# Reading a Nanobody Interface, Side Chain by Side Chain

Our target is a VapC toxin family PIN domain ribonuclease from Actinomycetota: MESKKIILDTSAILTYFEGEEGKKTVEEFLIESASHEIELFIPFSAAIEFYYINFNSQGEETANQRFAMLMSLPVEVLKSIDEPYMIQAGRLKASYPISFADALIAAYVYLENASLVHKDPEYLTLENEINLITLPLKNKLT

Our starting binder is this nanobody: QVQLVESGGGLVQVGGSLRLSCVVSGSYFEYVRIGWYRQAPGKRREMVADIIPLGLIVYAGSVKGRFTISRDNAKKTSYLQMNNVKPEDTGVYYCRLKVIEEYWGQGTQVTVSS

This is the structural model for those sequences.
């Protein structure tokens, strides 16, 4: 139980790649993972979202290059879609006002007992289910 | 087909310096993770230095402040500058390119003598 598990959602990945506010937090996790101090993951669905976001904004060649860079980060891609995962993703989608995409991510966070690094306010409705690390938002009003 | 060839190893005295080079040939995506690992006899291969995409650099604690990793993407080459070497730095040094697949060189021997 001493190993810390961190999951990056799509917005956290993009924060690093686009250099957005909060990038230092993501950089620290990447360094810690490369030094074997934490376990750092990305869900398969976040990799899919990362790819099509880059494809749509910058074209296929750039999407392929950035995907290769994503896969070369010190992260492990969570790919298992077994029965416990299906049930938890379904339960979270049914119980909270979140998108299907966010439910797929949140299910891994729940099952791994991890902390989710994100920018999506939608996840705040899950604060009693999963541990959240919220990155700064660009358009926040305080 | 990606190949990595290390060079620059050899005998170096304690406190001395040595520069290793790793030339990458073949078709691969640029700006991906490249690093240096080492293995002493009877020990596990360990990370020495790593360049993570978008410019993050990580060093093993035992070499921080003494070793510097760099890359020249135009020359498809990574360098490991080893300064103030110690006997515990002795081993075979390998470069690693990590994309979806990982690729290793055959290694270059570094021997630190007093």
């Amino acid at each position: 139980m001493e190993s810390k598990k961190i999951i990056l959602d799509t917005s956290a990945i993009l924060t690093y790649f686009e250099g957005e506010e909060g990038k230092k937090t993501v950089e620290e996790f990447l360094i810690e993972s490369a030094s074997h101090e934490i376990e750092l993951f990305i869900p398969f669905s976040a990799a899919i979202e990362f790819y099509y976001i880059n494809f749509n904004s910058q074209g296929e060649e750039t999407a392929n290059q950035r995907f290769a860079m994503l896969m070369s980060l010190p992260v492990e891609v969570l790919k298992s879609i077994d029965e416990p995962y299906m049930i938890q993703a379904g339960r979270l989608k049914a119980s909270y006002p979140i998108s299907f995409a966010d439910a797929l991510i949140a299910a891994y966070v729940y099952l791994e007992n991890a902390s989710l690094v994100h920018k999506d306010p939608e996840y705040l409705t899950l604060e009693n289910e999963i541990n959240l690390i919220t990155l700064p938002l660009k358009n926040k009003l305080t | 087909q990606v190949q990595l060839v290390e060079s620059g190893g050899g005998l170096v005295q304690v406190g001395g310096s040595l520069r290793l080079s790793c030339v990458v040939s073949g078709s691969y995506f640029e700006y991906v993770r490249i690093g240096w690992y080492r293995q002493a006899p009877g020990k596990r291969r360990e990370m020495v230095a790593d360049i993570i995409p978008l410019g993050l650099i990580v060093y093993a604690g035992s070499v921080k402040g003494r070793f510097t990793i760099s890359r020249d993407n135009a020359k498809k080459t990574s360098y490991l500058q080893m300064n103030n070497v110690k006997p515990e730095d002795t081993g075979v040094y390998y470069c690693r390119l990590k994309v979806i697949e990982e690729y290793w060189g055959q290694g270059t021997q570094v021997t630190v003598s007093s």

Let's look at the site, which is mostly helical. The target presents Y16 and F17, a stretch from E27 to S35, and another from N64 to S72 that leads into a loop at L73 and P74. Numbering is sequential along each chain, with no antibody scheme. The structures and the changes in binding are all computed, and no measurement confirms them. We compare each mutant with the baseline, the best design so far.

## 1. F29→Y, P53→E and L56→V

In the binder's CDR1, F29 rests against target N64, Q65 and A68. In CDR2, P53 lies on M69 and L73 and hydrogen-bonds through its backbone to Y16, while L56 touches E27, L30 and I31. Changing all three is predicted to be severely damaging. No reliable pose emerges; a charge beside greasy M69 and L73 is one suspect.

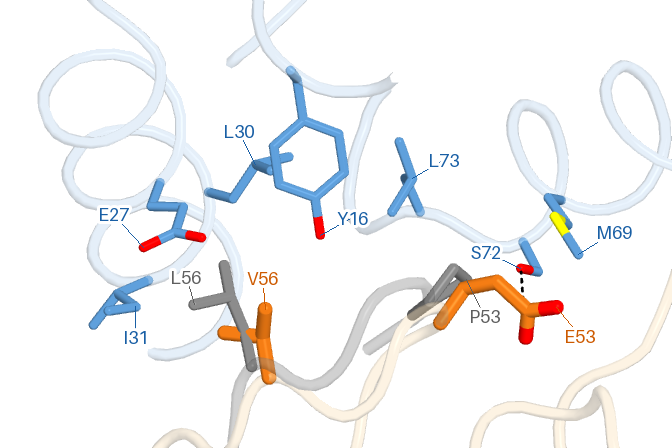
Binder P53→E and L56→V near target Y16, I31 and M69, with old side chains gray, new ones orange and target residues blue. Only one of the repeated predictions is pictured each time, with dashes for its possible hydrogen bonds; the description keeps to bonds found in a majority of the models.

## 2. I52→W, L54→D and K98→N

Binder I52 contacts target P74, L54 nestles against Y16, F17 and M69, and K98 in CDR3 grazes M71 and S72. We get a large predicted loss. The placement is uncertain, but aspartate would plausibly pay dearly to shed water in leucine's nonpolar surroundings.

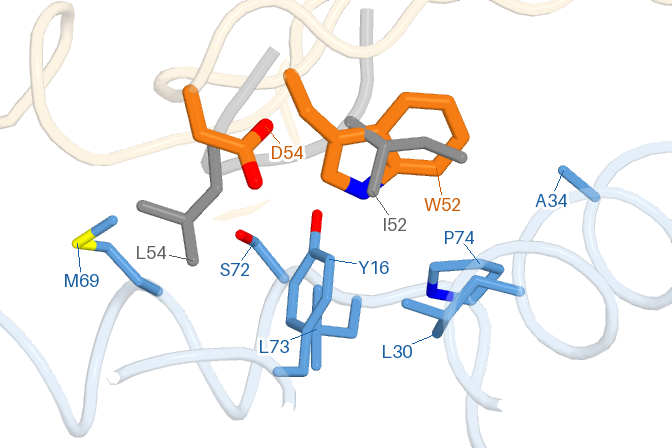
Binder I52→W and L54→D, laid onto the earlier pose, near target Y16, M69 and P74.

## 3. P53→G

Here we remove only the proline ring that sits on target M69 and L73. This is predicted to impair binding greatly. With no dependable pose, we can only infer that glycine gives up both packing and loop stiffness.

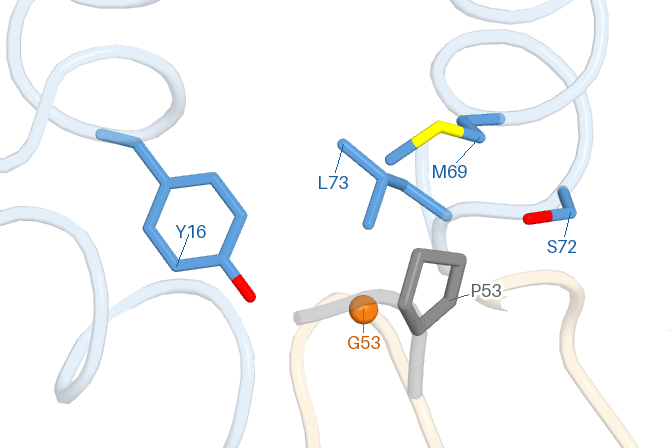
Binder P53→G beside target Y16, M69 and L73.

## 4. Y31→Q, L56→N and V58→I

Binder Y31 brushes target M69, L56 covers E27, L30 and I31, and V58 meets I31 and A34. The combination is predicted to be strongly deleterious. Q31 packs against M69, N56 trades leucine's contacts for a hydrogen bond to Y16, and I58 keeps only I31. Lost hydrophobic coverage of this helix may be the cost.

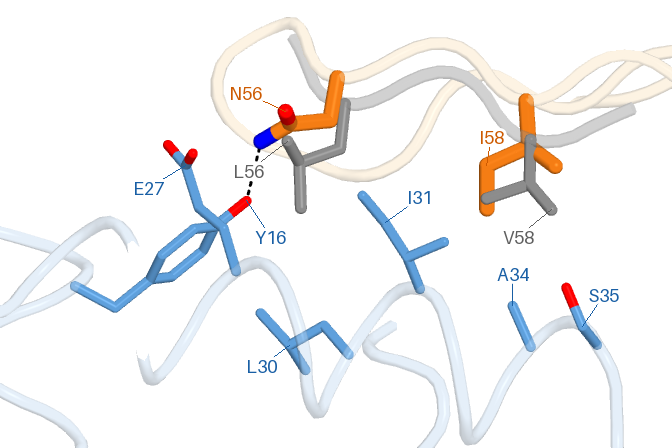
Binder L56→N and V58→I near target Y16, L30, I31 and A34.

## 5. F29→L and I52→Y

Now we pair mutations at F29, on target N64, Q65 and A68, and I52, on P74. The predicted loss is large. Y52 reaches A34 and L73 as well, but L29 finds no lasting contact, and binder V32 and R33 lose contacts with S72. Extra bulk may be displacing CDR1, or the phenylalanine may be missed.

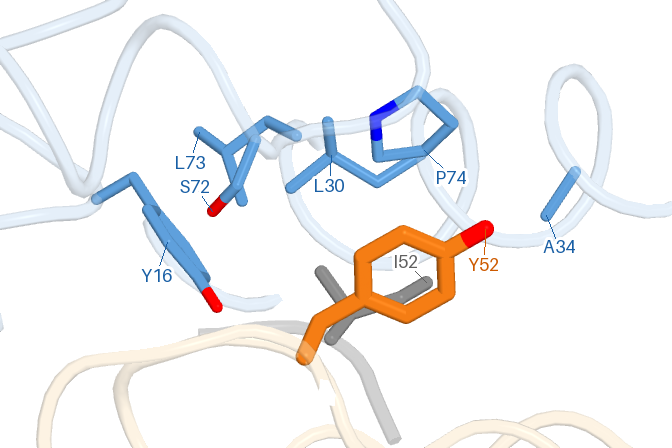
Binder I52→Y near target A34, L73 and P74.

## 6. R33→T and V58→E

Binder R33 lies against target S72 and P74, its backbone hydrogen-bonded to S72; V58 touches I31 and A34. Binding is predicted to be badly impaired. The pose is unresolved, though glutamate seems a poor partner for valine's nonpolar neighbors.

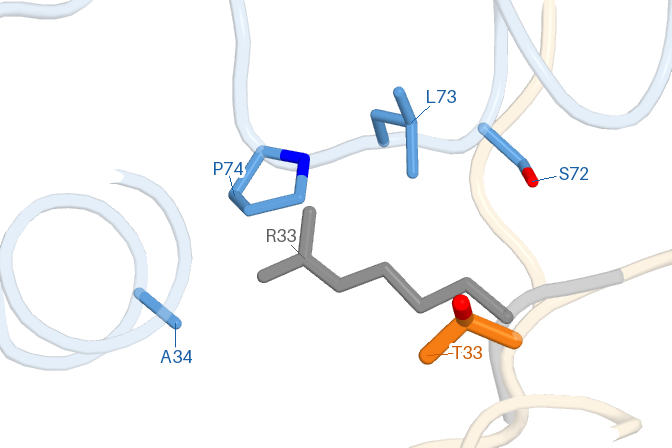
Binder R33→T, laid onto the earlier pose, near target S72 and P74.

## 7. L54→I

What if we swap the leucine on target Y16, F17 and M69 for its isomer? That is predicted to be deleterious. I54 keeps those partners and adds a backbone hydrogen bond to Y16. Elsewhere, binder K98 engages M71 and S72 while V32 leaves S72. These contacts don't readily explain the loss; perhaps branching near the backbone fits less well.

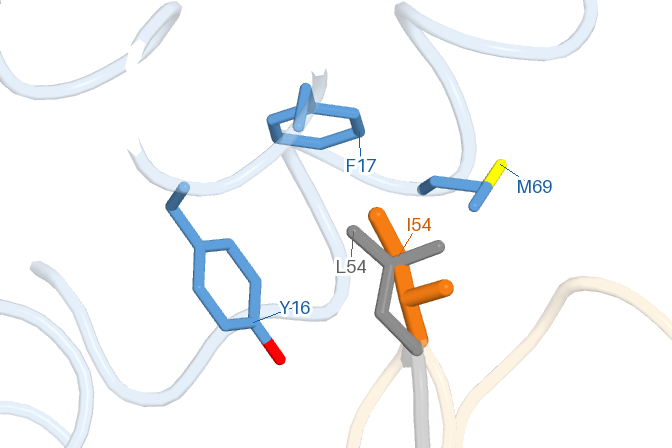
Binder L54→I against target Y16, F17 and M69.

## 8. P53→N

We return to the proline on target M69 and L73, offering a polar amide. The result is a predicted loss. N53 retains the backbone bond to Y16 and adds hydrogen bonds to Y16, S72 and the M69 backbone, yet it no longer packs on L73. Apparently those bonds cannot replace a rigid, nonpolar ring.

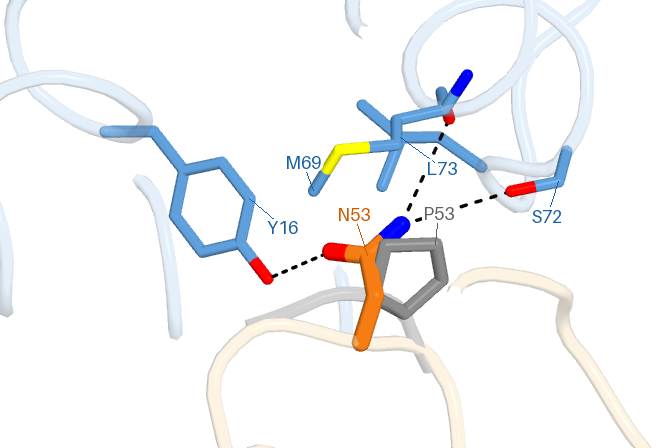
Binder P53→N among target Y16, M69, S72 and L73.

## 9. F29→T, R33→I and V99→F

Binder F29 touches target N64, Q65 and A68, R33 holds S72 and P74, and V99 skims A68, M71 and S72. This mutant is predicted to be highly damaging. F99 gains A68, but T29 disengages, I33 lacks the backbone bond to S72, and binder I100 loses M71. The damage may be spread over both loops.

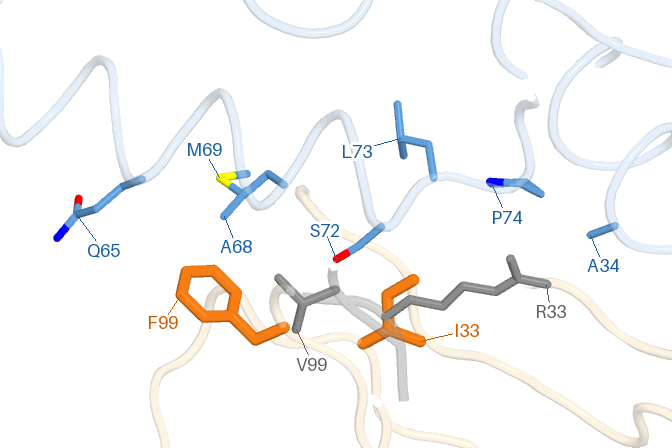
Binder R33→I and V99→F near target A68, S72 and P74.

## 10. F29→S and I52→T

Small hydroxyl side chains replace F29, on target N64, Q65 and A68, and I52, on P74. A steep predicted loss follows. There is no trustworthy pose, but both mutations remove hydrophobic surface, a likely contributor.

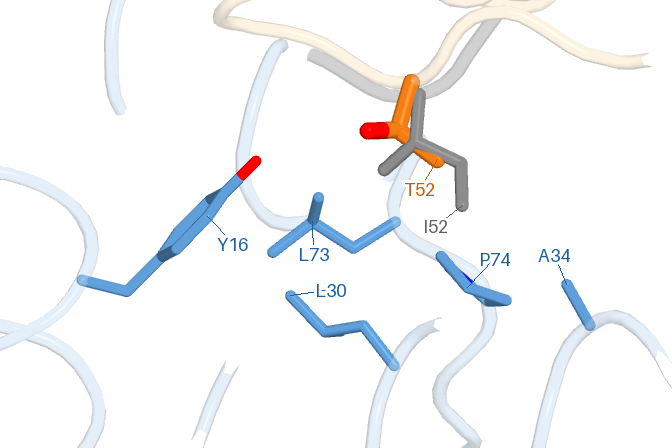
Binder I52→T near target L30, L73 and P74.

## 11. V32→A and R33→T

These CDR1 neighbors both contact target S72, with V32 also on A68 and R33 on P74. Together, the mutations are predicted to be neutral. A32 has only a glancing contact, while T33 hydrogen-bonds to the S72 backbone. Binder Y31 and K98 gain hydrogen bonds, and L54 loses M69. Gains and losses may cancel, and we keep the starting baseline.

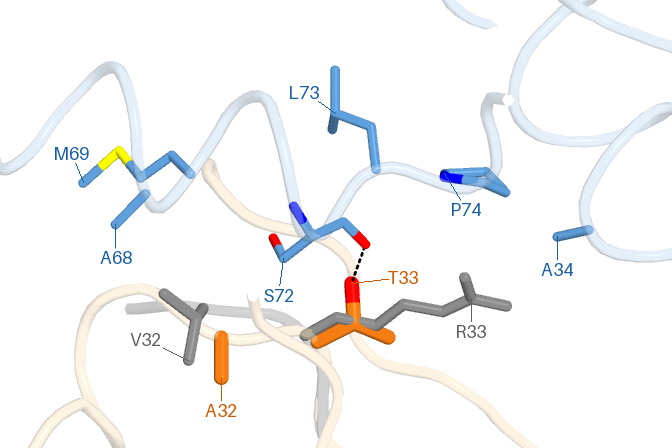
Binder V32→A and R33→T near target A68, S72 and P74.

## 12. R33→T and I57→L

Again we replace R33, on target S72 and P74, now alongside I57, which has no persistent target contact. The pair is predicted to be beneficial, and both mutations enter the baseline. T33 hydrogen-bonds to the backbone and side chain of S72. Binder K98 also bonds to S72, and framework residues Y37 and M47 reach target H36 and S35. A short hydroxyl side chain may suit S72, although L57, still out of contact, could contribute indirectly.

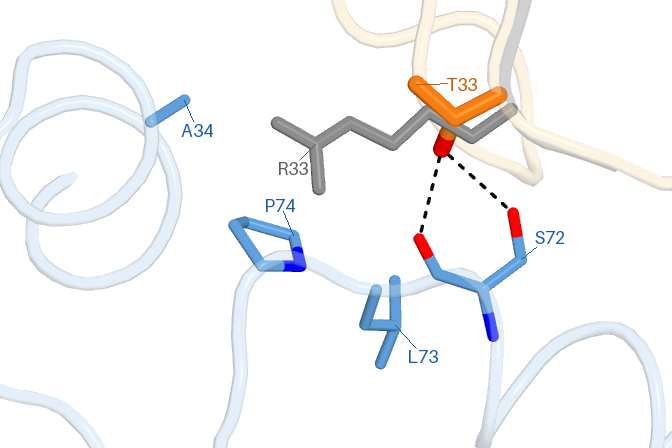
Binder R33→T beside target S72, L73 and P74.

## 13. I52→P

In this baseline, binder I52 touches target L30 and P74. Proline here is predicted to be very damaging. P52 merely grazes L73, and the hydrogen bonds from binder T33, Y37 and K98 are partly lost. It probably offers too little reach, and may distort the loop.

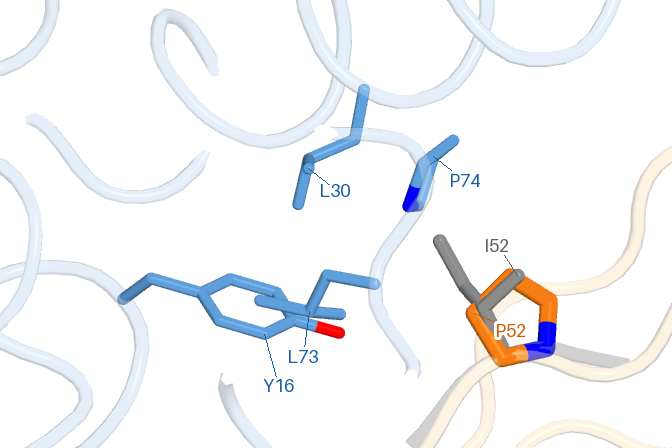
Binder I52→P near target L30, L73 and P74.

## 14. I100→Y

Over in CDR3, I100 contacts only target M71. Tyrosine is predicted to improve binding, so it joins the baseline. Y100 spreads across F67, A68 and M71, although binder T33, Y37 and K98 each give up hydrogen bonding. The broad ring's packing seems to outweigh that sacrifice.

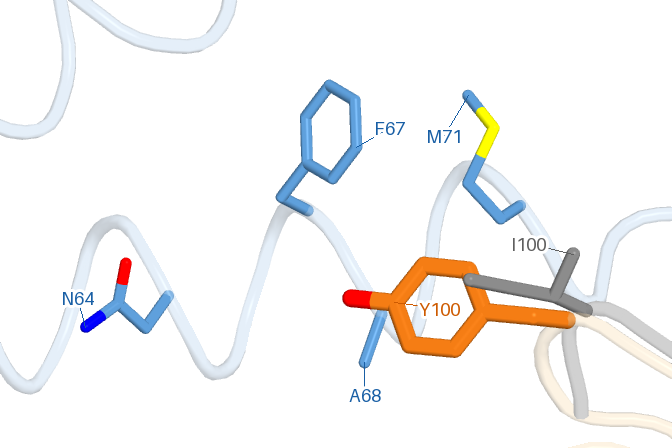
Binder I100→Y against target F67, A68 and M71.

## 15. T33→Y and L54→I

Binder T33 sits on target S72, bonded to its backbone, and L54 lies against Y16, F17 and M69. This pairing is predicted to impair binding. Y33 stays on S72 but bonds through its own backbone, I54 loses Y16, and binder M47 and K98 lose packing. Isoleucine was already unfavorable alone, so we cannot assign tyrosine's share.

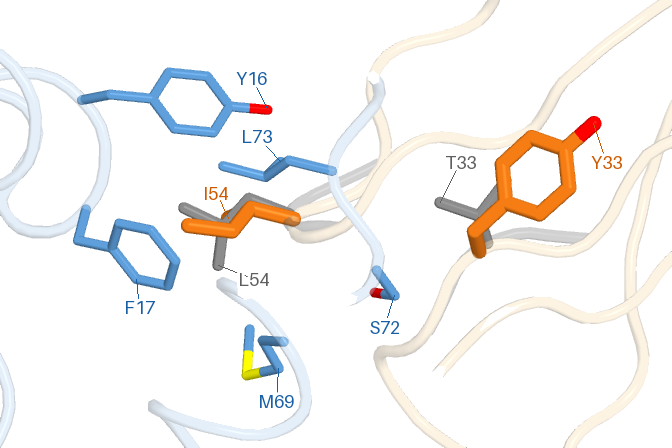
Binder T33→Y and L54→I near target Y16, F17, M69 and S72.

## 16. Y31→V, I52→L and L54→F

Binder Y31 lightly touches target Q65 and M69, I52 rests on P74, and L54 meets Y16, F17 and M69. We see a predicted gain, and carry all three forward. V31 settles against Q65 and M69, while L52 and F54 keep their predecessors' partners. Binder Y28 gains A68, and T33 regains a bond to S72. Phenylalanine may complement the target's aromatic rings, but no mutant separates these contributions.

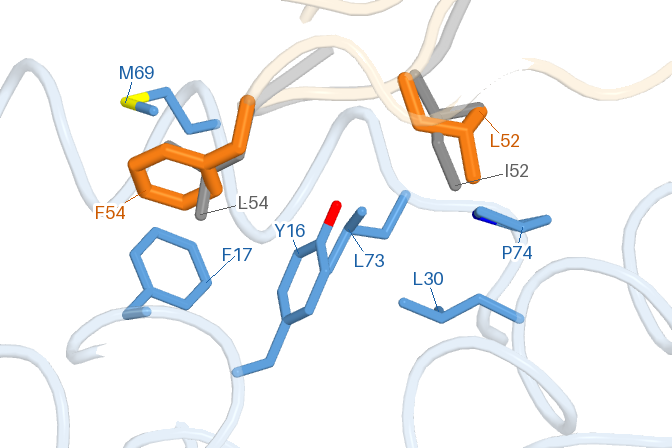
Binder I52→L and L54→F near target Y16, F17, M69 and P74.

## 17. Y28→F and V99→P

Binder Y28 leans on target Q65 and A68, while V99 skirts A68, M71 and S72. The change is predicted to be sharply deleterious. F28 keeps its contacts and P99 touches S72, but binder K98 loses its bond to M71 and Y100 leaves F67 and A68. Proline may be bending CDR3, though the missing hydroxyl could matter too.

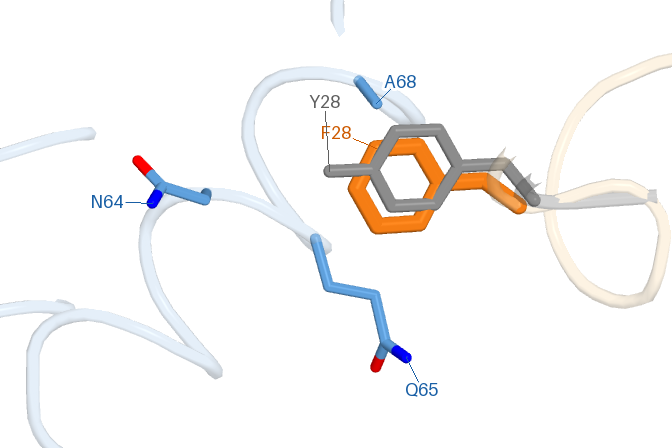
Binder Y28→F near target N64, Q65 and A68.

## 18. P53→S, L56→S and V58→T

These CDR2 residues cover target M69 and L73, then E27, L30 and I31, then I31 and A34. Giving each a hydroxyl brings a large predicted loss. No convincing pose remains, probably because the loop has surrendered so much of its hydrophobic face.

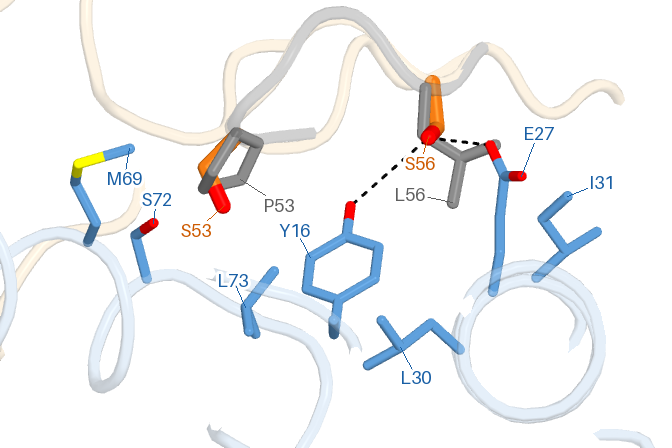
Binder P53→S and L56→S near target Y16, L30, I31 and M69.

## What this target asks of a binder

Our best design comes from mutant 16, and carries Y31→V, R33→T, I52→L, L54→F, I57→L and I100→Y. It is predicted to bind far better than the start, with a confidently modelled interface.

Here is its sequence: QVQLVESGGGLVQVGGSLRLSCVVSGSYFEVVTIGWYRQAPGKRREMVADILPFGLLVYAGSVKGRFTISRDNAKKTSYLQMNNVKPEDTGVYYCRLKVYEEYWGQGTQVTVSS

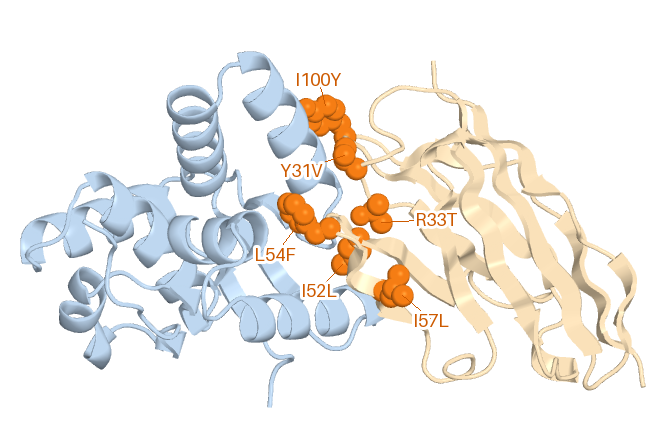
The final complex, with the target pale blue, the binder pale orange and side chains that differ from the start as orange spheres.

So what do the predictions favor? First, a hydrophobic CDR2: a medium aliphatic residue at 52 against target P74, proline at 53 against M69 and L73, phenylalanine or leucine at 54 against Y16 and F17, and L56 and V58 along the helix bearing I31.

Second, they favor binder T33 hydrogen-bonding to target S72, with Y28, V31 and V32 packing along the same helix. In CDR3, K98 bonds to the M71 backbone, and tyrosine at 100, the only gain traced to a single mutation, covers F67, A68 and M71.

They disfavor glycine or asparagine at binder position 53, proline at 52 and isoleucine at 54. On evidence from combined mutations, they also caution against polar or charged replacements on CDR2's contact face, replacing F29, and proline at 99. On this surface, well-fitted nonpolar packing is generally predicted to count for more than extra hydrogen bonds.